# Recognition of CheD by a series of nanobody variants

The target is a probable chemoreceptor glutamine deamidase, CheD, from Rhodobacterales: MQTTITQGEYAVGTRPGELISTILGSCVAICLWDDQANVGGMNHILVAQTNIGGVLNDFAGVNAMELLINGMVRRGADRNNLKAKVFGGAKMVTGLSDIGGKNGEFALEYLQREGIVCLGTSIGGTSARHIKFYPAEGRVMQKMVSAPVREEVPVPTRKPAGNDVELF

The starting binder is a nanobody (VHH) of 118 residues: QWQLVESGGGLVQAGGSLRLSCTASGFPVSRRVTGWYRQTAGNEREWVAFISTRGTTYYADSVKGRFTISRDNAKNTVYLQMNSLKPEDTAVYYCALLDPYNPYKKSWGQGTPVTVSS

Predicted structure:
């Protein structure tokens, strides 16, 4: 059973072998897991930023997290048992603004402020990411998506030290 | 079904204080992320402050240190304490409940006008 999510969406899963997937450019995905209830969920967040008026909108990010957590609690998770892994936040556009970096900063700051343990990250860089999350197991697999000019460049296969992220 | 009633707006001198209230009926405010937006004529509503279901508070940079959001669950009411008010704080203030499905949708109250005179 596989669910694909895009910007603004989330999904929760509890069944062994259930898969939630997404593709991330500058957006972030936050994967949450309760290892005692075997409930997991993932969202796909853009912390919107407009150049017209110059207003940063962190409110949508917090709402997206509350929706995910509440969805998990409705499926039996305990908010105090949640553990997180964070992905995405790439700089996809050559230029001055690093929207991906700001999305990554939001995610880490939110987790810190809310007291949610972060077990691993893969944030930043310049490549899109294909994320496969198995919510019942708390397992995340990541594949970097090469640019067309770099399609012949091998996808990194090394797991980062001290980071609980699998490559595929 | 849902009602949100804002109150506490009015005319205040620069440097002064106001306390806005948002009382809900039909649903406990403690079970939804609740916040305040404000709007000046001809502009989009802008985010001011919100409080999470756990009670964690968040503020826009323009109001940090001057505004405080709080919640009284017994009265089913969210407050916005506004101190050191400036003329640029003049706006209609809206209480908002965040949509339980779509992170970009909100339910709004009718609004309470605030005017800060110089």
């Amino acid at each position: 059973m596989q669910t694909t999510i895009t910007q603004g969406e989330y999904a929760v899963g509890t069944r062994p072998g259930e898969l939630i997937s997404t593709i991330l450019g500058s957006c972030v995905a936050i994967c949450l897991w309760d290892d005692q209830a075997n409930v997991g969920g993932m969202n796909h967040i853009l912390v919107a930023q407009t150049n017209i008026g110059g207003v940063l909108n962190d409110f949508a990010g917090v709402n997206a997290m509350e929706l995910l957590i509440n969805g998990m609690v409705r499926r039996g998770a305990d908010r105090n048992n949640l553990k997180a892994k964070v992905f995405g936040g790439a700089k996809m556009v050559t230029g001055l603004s690093d929207i991906g970096g700001k999305n990554g900063e939001f995610a880490l700051e939110y987790l810190q402020r809310e007291g949610i343990v972060c077990l691993g990250t893969s944030i930043g860089g310049t490549s899109a990411r294909h994320i496969k999350f198995y919510p019942a197991e708390g397992r995340v697999m990541q594949k970097m998506v090469s640019a067309p000019v770099r399609e012949e460049v091998p996808v990194p296969t090394r797991k980062p030290a001290g980071n609980d992220v699998e490559l595929f | 079904q849902w009602q949100l009633v804002e109150s506490g707006g009015g005319l205040v001198q620069a440097g002064g204080s106001l306390r806005l209230s948002c009382t809900a009926s039909g649903f406990p405010v403690s079970r939804r992320v609740t916040g305040w937006y404000r709007q000046t004529a001809g502009n989009e509503r802008e985010w001011v402050a919100f409080i999470s279901t756990r009670g964690t508070t968040y503020y826009a940079d323009s109001v940090k240190g001057r505004f405080t959001i709080s919640r009284d669950n017994a009265k089913n009411t969210v407050y916005l304490q506004m101190n050191s008010l400036k003329p640029e704080d003049t706006a209609v203030y809206y209480c908002a409940l965040l949509d339980p499905y779509n992170p970009y949708k909100k339910s709004w109250g009718q609004g309470t006008p605030v005017t800060v005179s110089s």

The site on CheD comprises helical residues D58, F59, A60, V62, N63, A64, E66, L67, R79, Y110, R113 and E114, strand residues G8 and I45, and loop residues Q7, L46, L56 and N57. Numbering runs sequentially along each chain, without an antibody scheme.

All structures and binding outcomes here come from computation, not measurement. Each mutant is compared with the template, the best design up to that point.

## 1. P100I

Isoleucine replaces P100 in the binder's CDR3. The starting design cannot be placed reliably on CheD, so the proline's partners are unknown. Predicted affinity stays about level with the template's, and the substitution is not kept. The mutant's placement is equally uncertain, leaving no contacts to interpret.

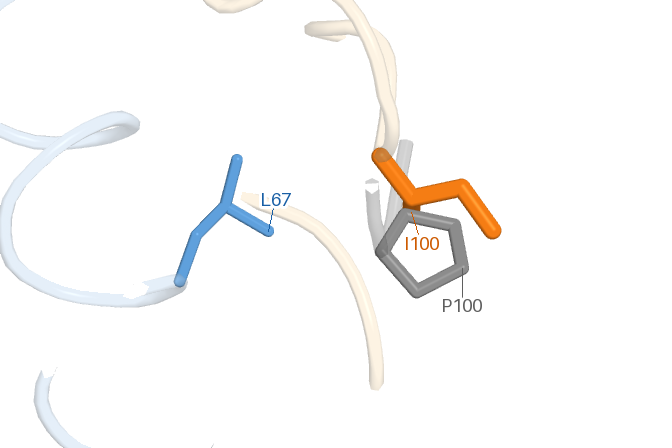
P100I is shown with target L67, with the old side chain gray, the new one orange and the target blue. Only one of the repeated predictions is pictured each time, with dashes for its possible hydrogen bonds; the discussion ignores those that don't recur across predictions.

## 2. Y58I

Binder Y58 in CDR2, also without assignable partners, becomes isoleucine. Upon this substitution, the complex is predicted to form less readily, and the template stands. The ring or its hydroxyl may be useful, but neither model is dependable enough to show how.

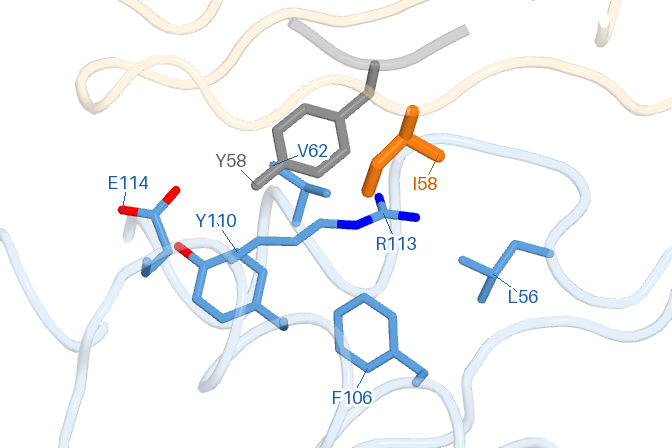
Y58I is shown with target L56, V62, F106, Y110, R113 and E114.

## 3. T57I and K106T

Binder T57 in CDR2 becomes isoleucine and K106 in CDR3 becomes threonine; their earlier contacts are undefined. Owing to the pair, the modelled complex strengthens, and this mutant becomes the template.

The binder now takes a definite position, with its T106 hydrogen bonding to target N57 and its I57 grazing target R113. A short hydroxyl side chain may suit the asparagine amide better than a long, charged lysine does, but neither substitution can be credited alone.

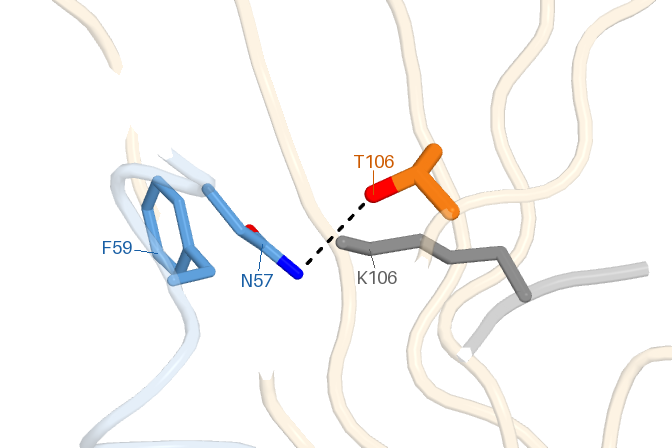
K106T is shown with target N57 and F59.

## 4. D99I

Isoleucine replaces CDR3 residue D99, which has a backbone hydrogen bond to target N63. Incorporating D99I is expected to reduce affinity sharply, so aspartate stays. No reliable binding mode remains. Since a backbone bond needs no particular side chain, the aspartate may matter through the loop shape it supports.

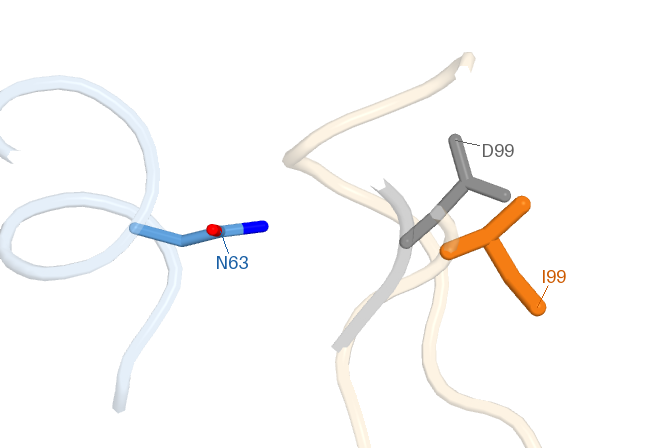
D99I, laid onto the template's pose, is shown with target N63.

## 5. S52I

Binder S52 in CDR2, in marginal contact with target E66, becomes isoleucine. There is reason to expect much weaker binding, and the mutant is set aside. Its position on CheD is unresolved. A branched hydrocarbon plausibly fits poorly where a small polar group lies beside a carboxylate.

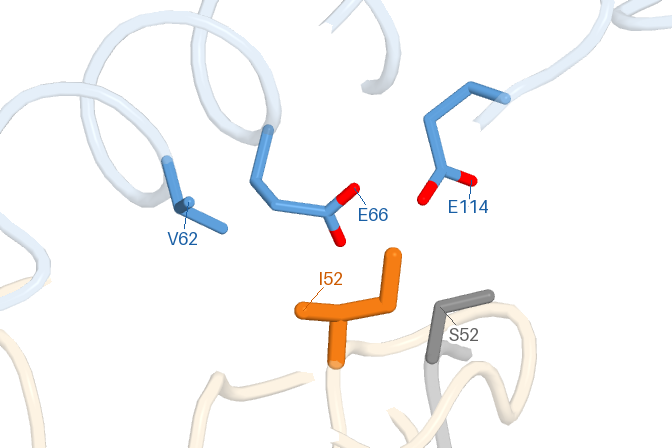
S52I is shown with target V62, E66 and E114.

## 6. R54D and T106Y

Aspartate replaces binder R54 in CDR2, and tyrosine replaces T106 in CDR3. The arginine forms a salt bridge with target E114 and rests against the like-charged target R79; the threonine hydrogen bonds to target N57. Predicted affinity falls far below the template's, and neither change is kept.

The new contacts cannot be assigned. Charge reversal could repel target E114 by more than it attracts R79, although the bulky tyrosine may also contribute.

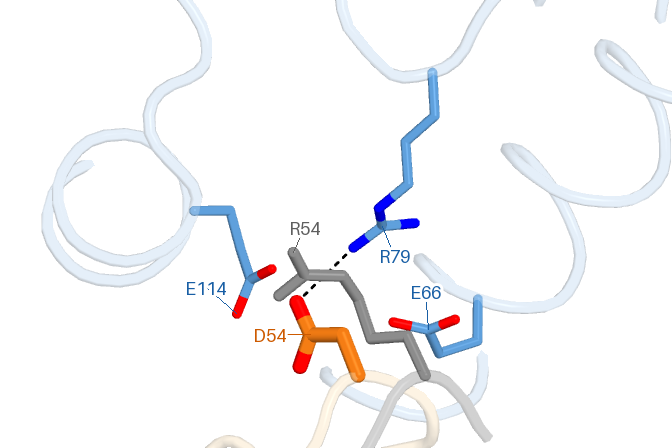
R54D is shown with target E66, R79 and E114.

## 7. Y104H

Histidine replaces CDR3 residue Y104, which lies against target Q7, G8 and A60 and hydrogen bonds to the backbone of target L46. Upon Y104H, the complex is predicted to form far less readily, so tyrosine stays. The mutant has no settled orientation. Its shorter side chain probably cannot both fill this niche and reach the backbone.

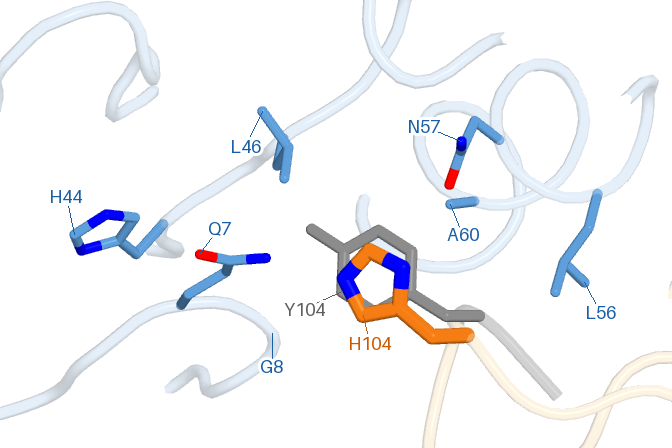
Y104H is shown with target residues including Q7, G8, L46 and A60.

## 8. F50V

Binder F50 in CDR2, which presses against target F59, becomes valine. Owing to F50V, the modelled complex weakens, and the template is unchanged.

Valine still meets F59, but the binder shifts. Its Y37 loses a hydrogen bond to the backbone of target D58, and its P103 and T106 lose theirs to target N57. The large ring appears to hold the binder where these polar groups can pair.

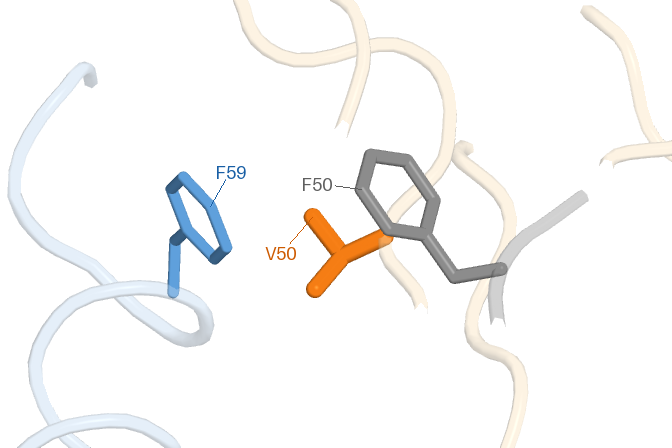
F50V is shown with target F59.

## 9. K105L

Leucine replaces CDR3 residue K105, which only brushes target N57. Incorporating K105L is expected to reduce affinity, so lysine is retained. The mutant cannot be positioned with confidence, and so light an original contact does not explain the loss.

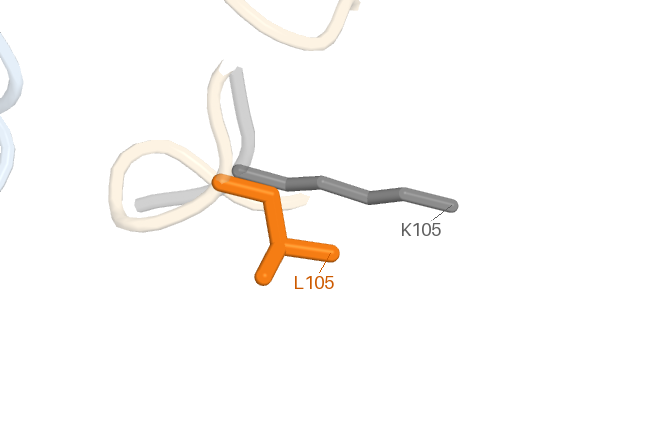
K105L is laid onto the template's pose, with no target residue close enough to be drawn.

## 10. R54Q

Binder R54 becomes glutamine, removing the charge that pairs with target E114 and lies near target R79. There is reason to expect that R54Q makes binding much weaker, and it is dropped. No trustworthy geometry emerges. The salt bridge, or arginine's reach, seems to outweigh the nearby repulsion in this template, a reading that also fits the mutant containing R54D.

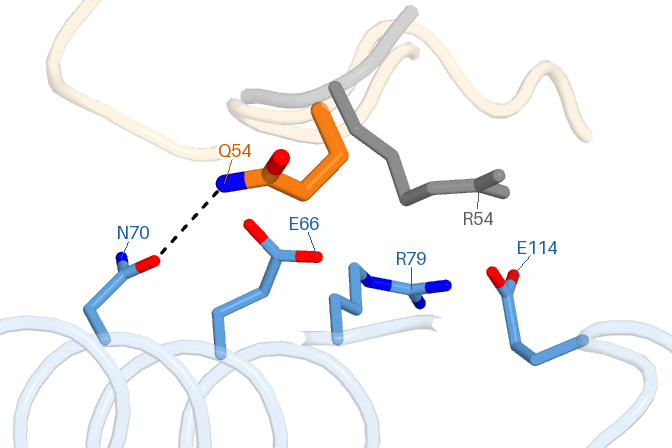
R54Q is shown with target E66, N70, R79 and E114.

## 11. S52R and Y58R

Arginines replace two CDR2 residues: S52, which skims target E66, and Y58, which lies against target F59, V62 and R113. Computed affinity is greatly diminished versus the template, which stays in place.

The mutant's contacts are indeterminate. Arginine may be too large at binder position 52, as isoleucine seems to be, while at 58 it would bring positive charge toward target R113. The effects cannot be separated.

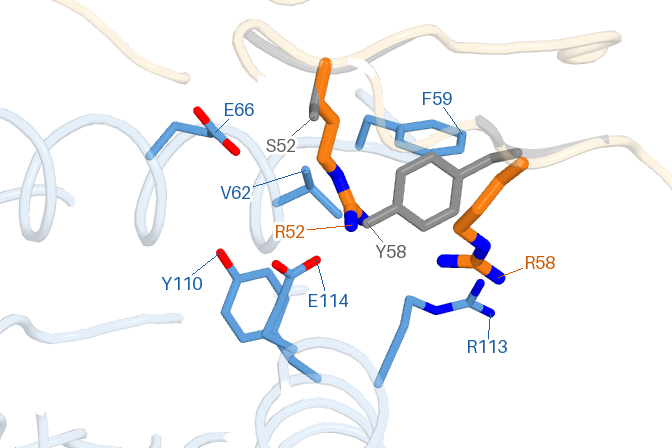
Y58R and S52R, laid onto the template's pose, are shown with target F59, V62, E66, Y110, R113 and E114.

## 12. Y104W

Tryptophan replaces binder Y104, the partner of target Q7, G8, A60 and the L46 backbone. Upon Y104W, the complex is predicted to form much less readily, and the substitution is discarded. No clear binding mode survives. With both a smaller and a larger ring disfavored, the niche seems to select tyrosine's dimensions and hydroxyl position.

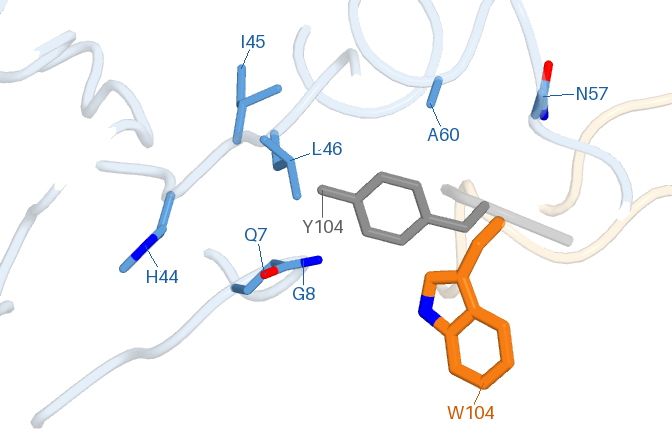
Y104W, laid onto the template's pose, is shown with target residues including Q7, G8, I45, L46 and A60.

## 13. V33H and F50Y

Binder V33 in CDR1, just within reach of target N63 and E66, becomes histidine, while binder F50, against target F59, becomes tyrosine. Owing to these substitutions, the modelled complex weakens greatly, and neither is carried forward. Its arrangement is uncertain. Both add polar groups that may be costly to bury, and either could be responsible.

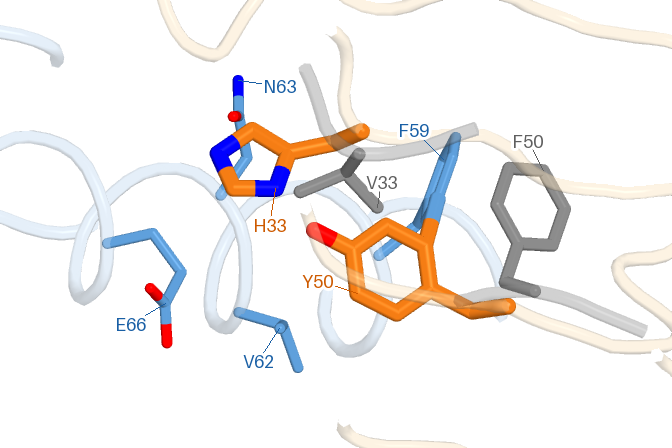
V33H and F50Y are shown with target F59, V62, N63 and E66.

## 14. Y58R and T106Y

Arginine replaces binder Y58, which contacts target F59, V62 and R113, and tyrosine replaces binder T106, the hydrogen bond partner of target N57. Incorporating both is expected to reduce affinity, so the template holds. The mutant lacks a credible placement. Lost aromatic packing at binder position 58 and crowding at 106 are both possible causes.

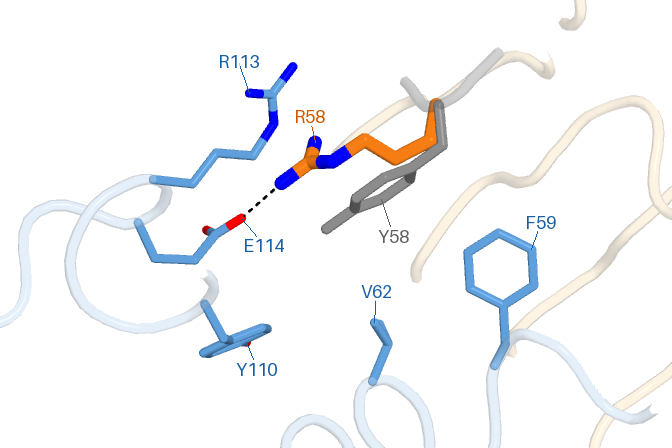
Y58R is shown with target F59, V62, Y110, R113 and E114.

## 15. S52R and T56E

In CDR2, S52, at the edge of target E66, becomes arginine, and T56, hydrogen bonded to target E114, becomes glutamate. There is reason to expect far weaker binding, and the pair is not adopted.

The new interface is undefined. Glutamate would trade a hydrogen bond donor for a like charge beside target E114. Bulk at binder position 52 could also account for the result, since every mutant enlarging that serine fares much worse.

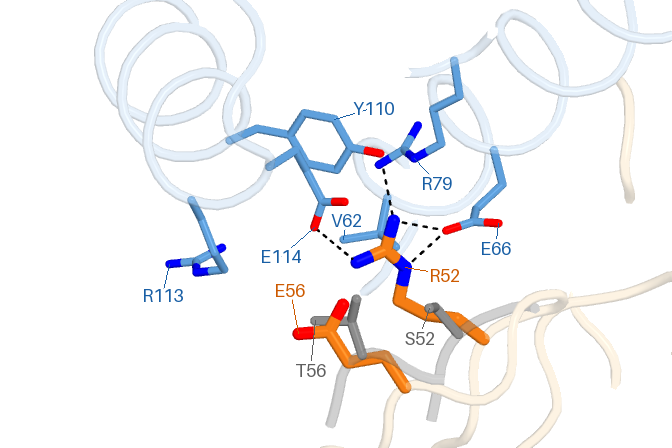
S52R and T56E are shown with target V62, E66, R79, Y110, R113 and E114.

## 16. L98A

Alanine replaces CDR3 residue L98, which sits against target N57, F59 and N63. Predicted affinity improves greatly over the template, and this mutant takes its place.

Binder A98 still meets target F59 and N63, and the surrounding interface rearranges. Binder V33 and Y37 now close against target F59, and binder F50 reaches target D58. In exchange, binder W47 and Y58 leave F59, and Y37 gives up its hydrogen bond to the D58 backbone. The leucine probably acts as a wedge, whose removal lets the target's ring settle into a better-fitting hollow.

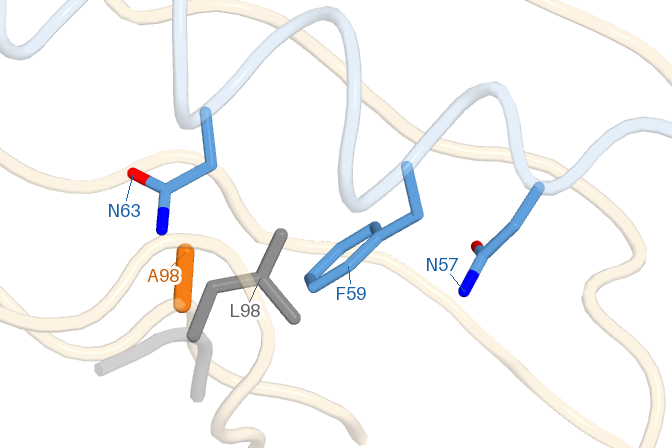
L98A is shown with target N57, F59 and N63.

## 17. T56L

Leucine replaces binder T56, which in this template leans on target R113 and hydrogen bonds to target E114. Upon T56L, the complex is predicted to form about as readily, and threonine is kept. Leucine makes only glancing contact with both residues. The hydrogen bond thus seems dispensable, perhaps because binder Y58 also donates one to E114.

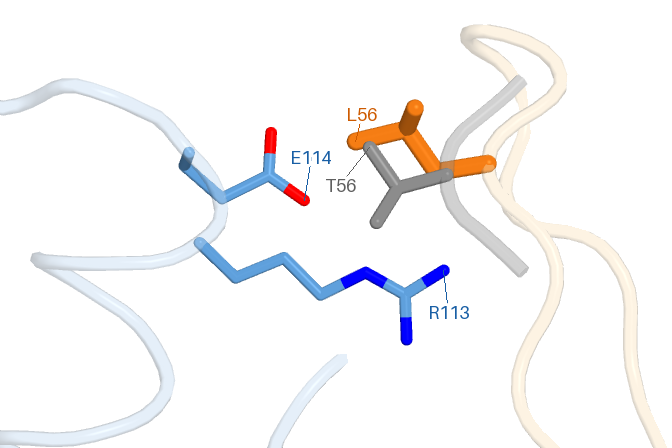
T56L is shown with target R113 and E114.

## 18. R54N and Y104W

Binder R54, now resting against target R79 without its earlier salt bridge, becomes asparagine. Binder Y104, touching target G8 and A60 and bonded to the L46 backbone, becomes tryptophan. Owing to the pair, the modelled complex weakens severely, and the template stands.

Binder N54 hydrogen bonds to target E114, while W104 keeps the tyrosine's contacts and adds target I45. These contacts do not explain the loss. Y104W alone is harmful in the earlier template and may be so here, but a cost from R54N cannot be excluded.

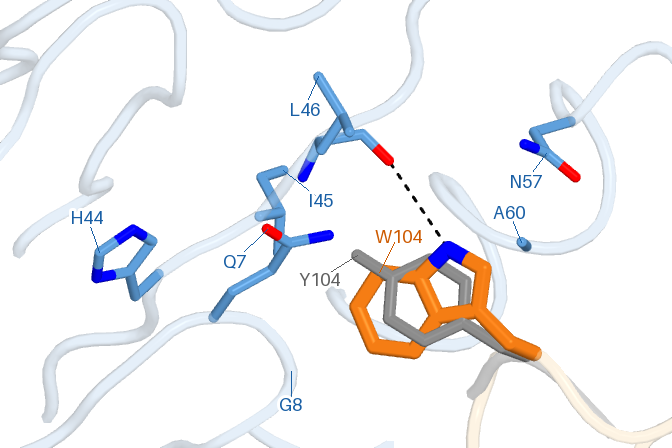
Y104W is shown with target residues including G8, I45, L46 and A60.

## The best design and what CheD favors

The best design is mutant 16, carrying T57I, L98A and K106T. Its predicted binding is far better than that of the starting design, and its interface is modelled with moderate confidence.

Final sequence: QWQLVESGGGLVQAGGSLRLSCTASGFPVSRRVTGWYRQTAGNEREWVAFISTRGTIYYADSVKGRFTISRDNAKNTVYLQMNSLKPEDTAVYYCALADPYNPYKTSWGQGTPVTVSS

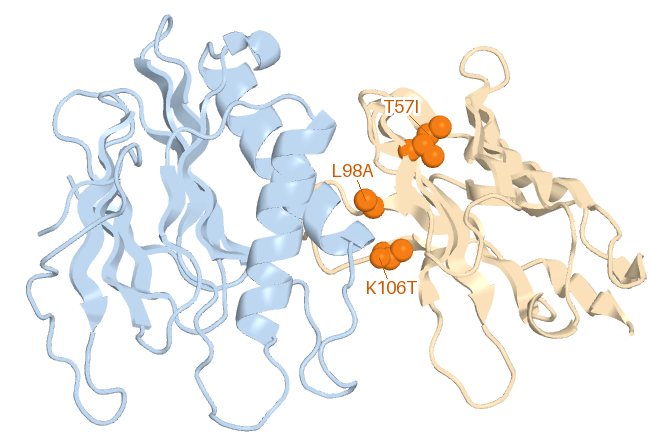
The whole final complex is shown with the target pale blue, the binder pale orange and side chains that differ from the start as orange spheres.

The predictions favor a roomy, largely hydrophobic cradle for target F59, lined by binder V33, Y37, F50, A96, A98 and T106. Size matters position by position: alanine is preferred to leucine at 98, but phenylalanine to valine at 50. Alongside, framework W47 hydrogen bonds to the backbone of target L56.

In CDR3, the predictions favor tyrosine at 104, reaching the target's L46 backbone, and the native D99 and K105 over hydrophobic replacements. Binder P103 covers target N63, A64 and L67. In CDR2, which faces the target's charged E66, R113 and E114, they favor a small serine at 52, arginine at 54 and tyrosine at 58, with binder T53 bonding to E66. Binder I57 and T106 are supported as a pair, and position 56 accepts threonine or leucine.

The models disfavor histidine or tryptophan at binder position 104, bulk at 52 and loss of the arginine at 54. On the less direct evidence of double mutants, they also discourage new polar groups in the F59 cradle and like charges beside target R113 or E114.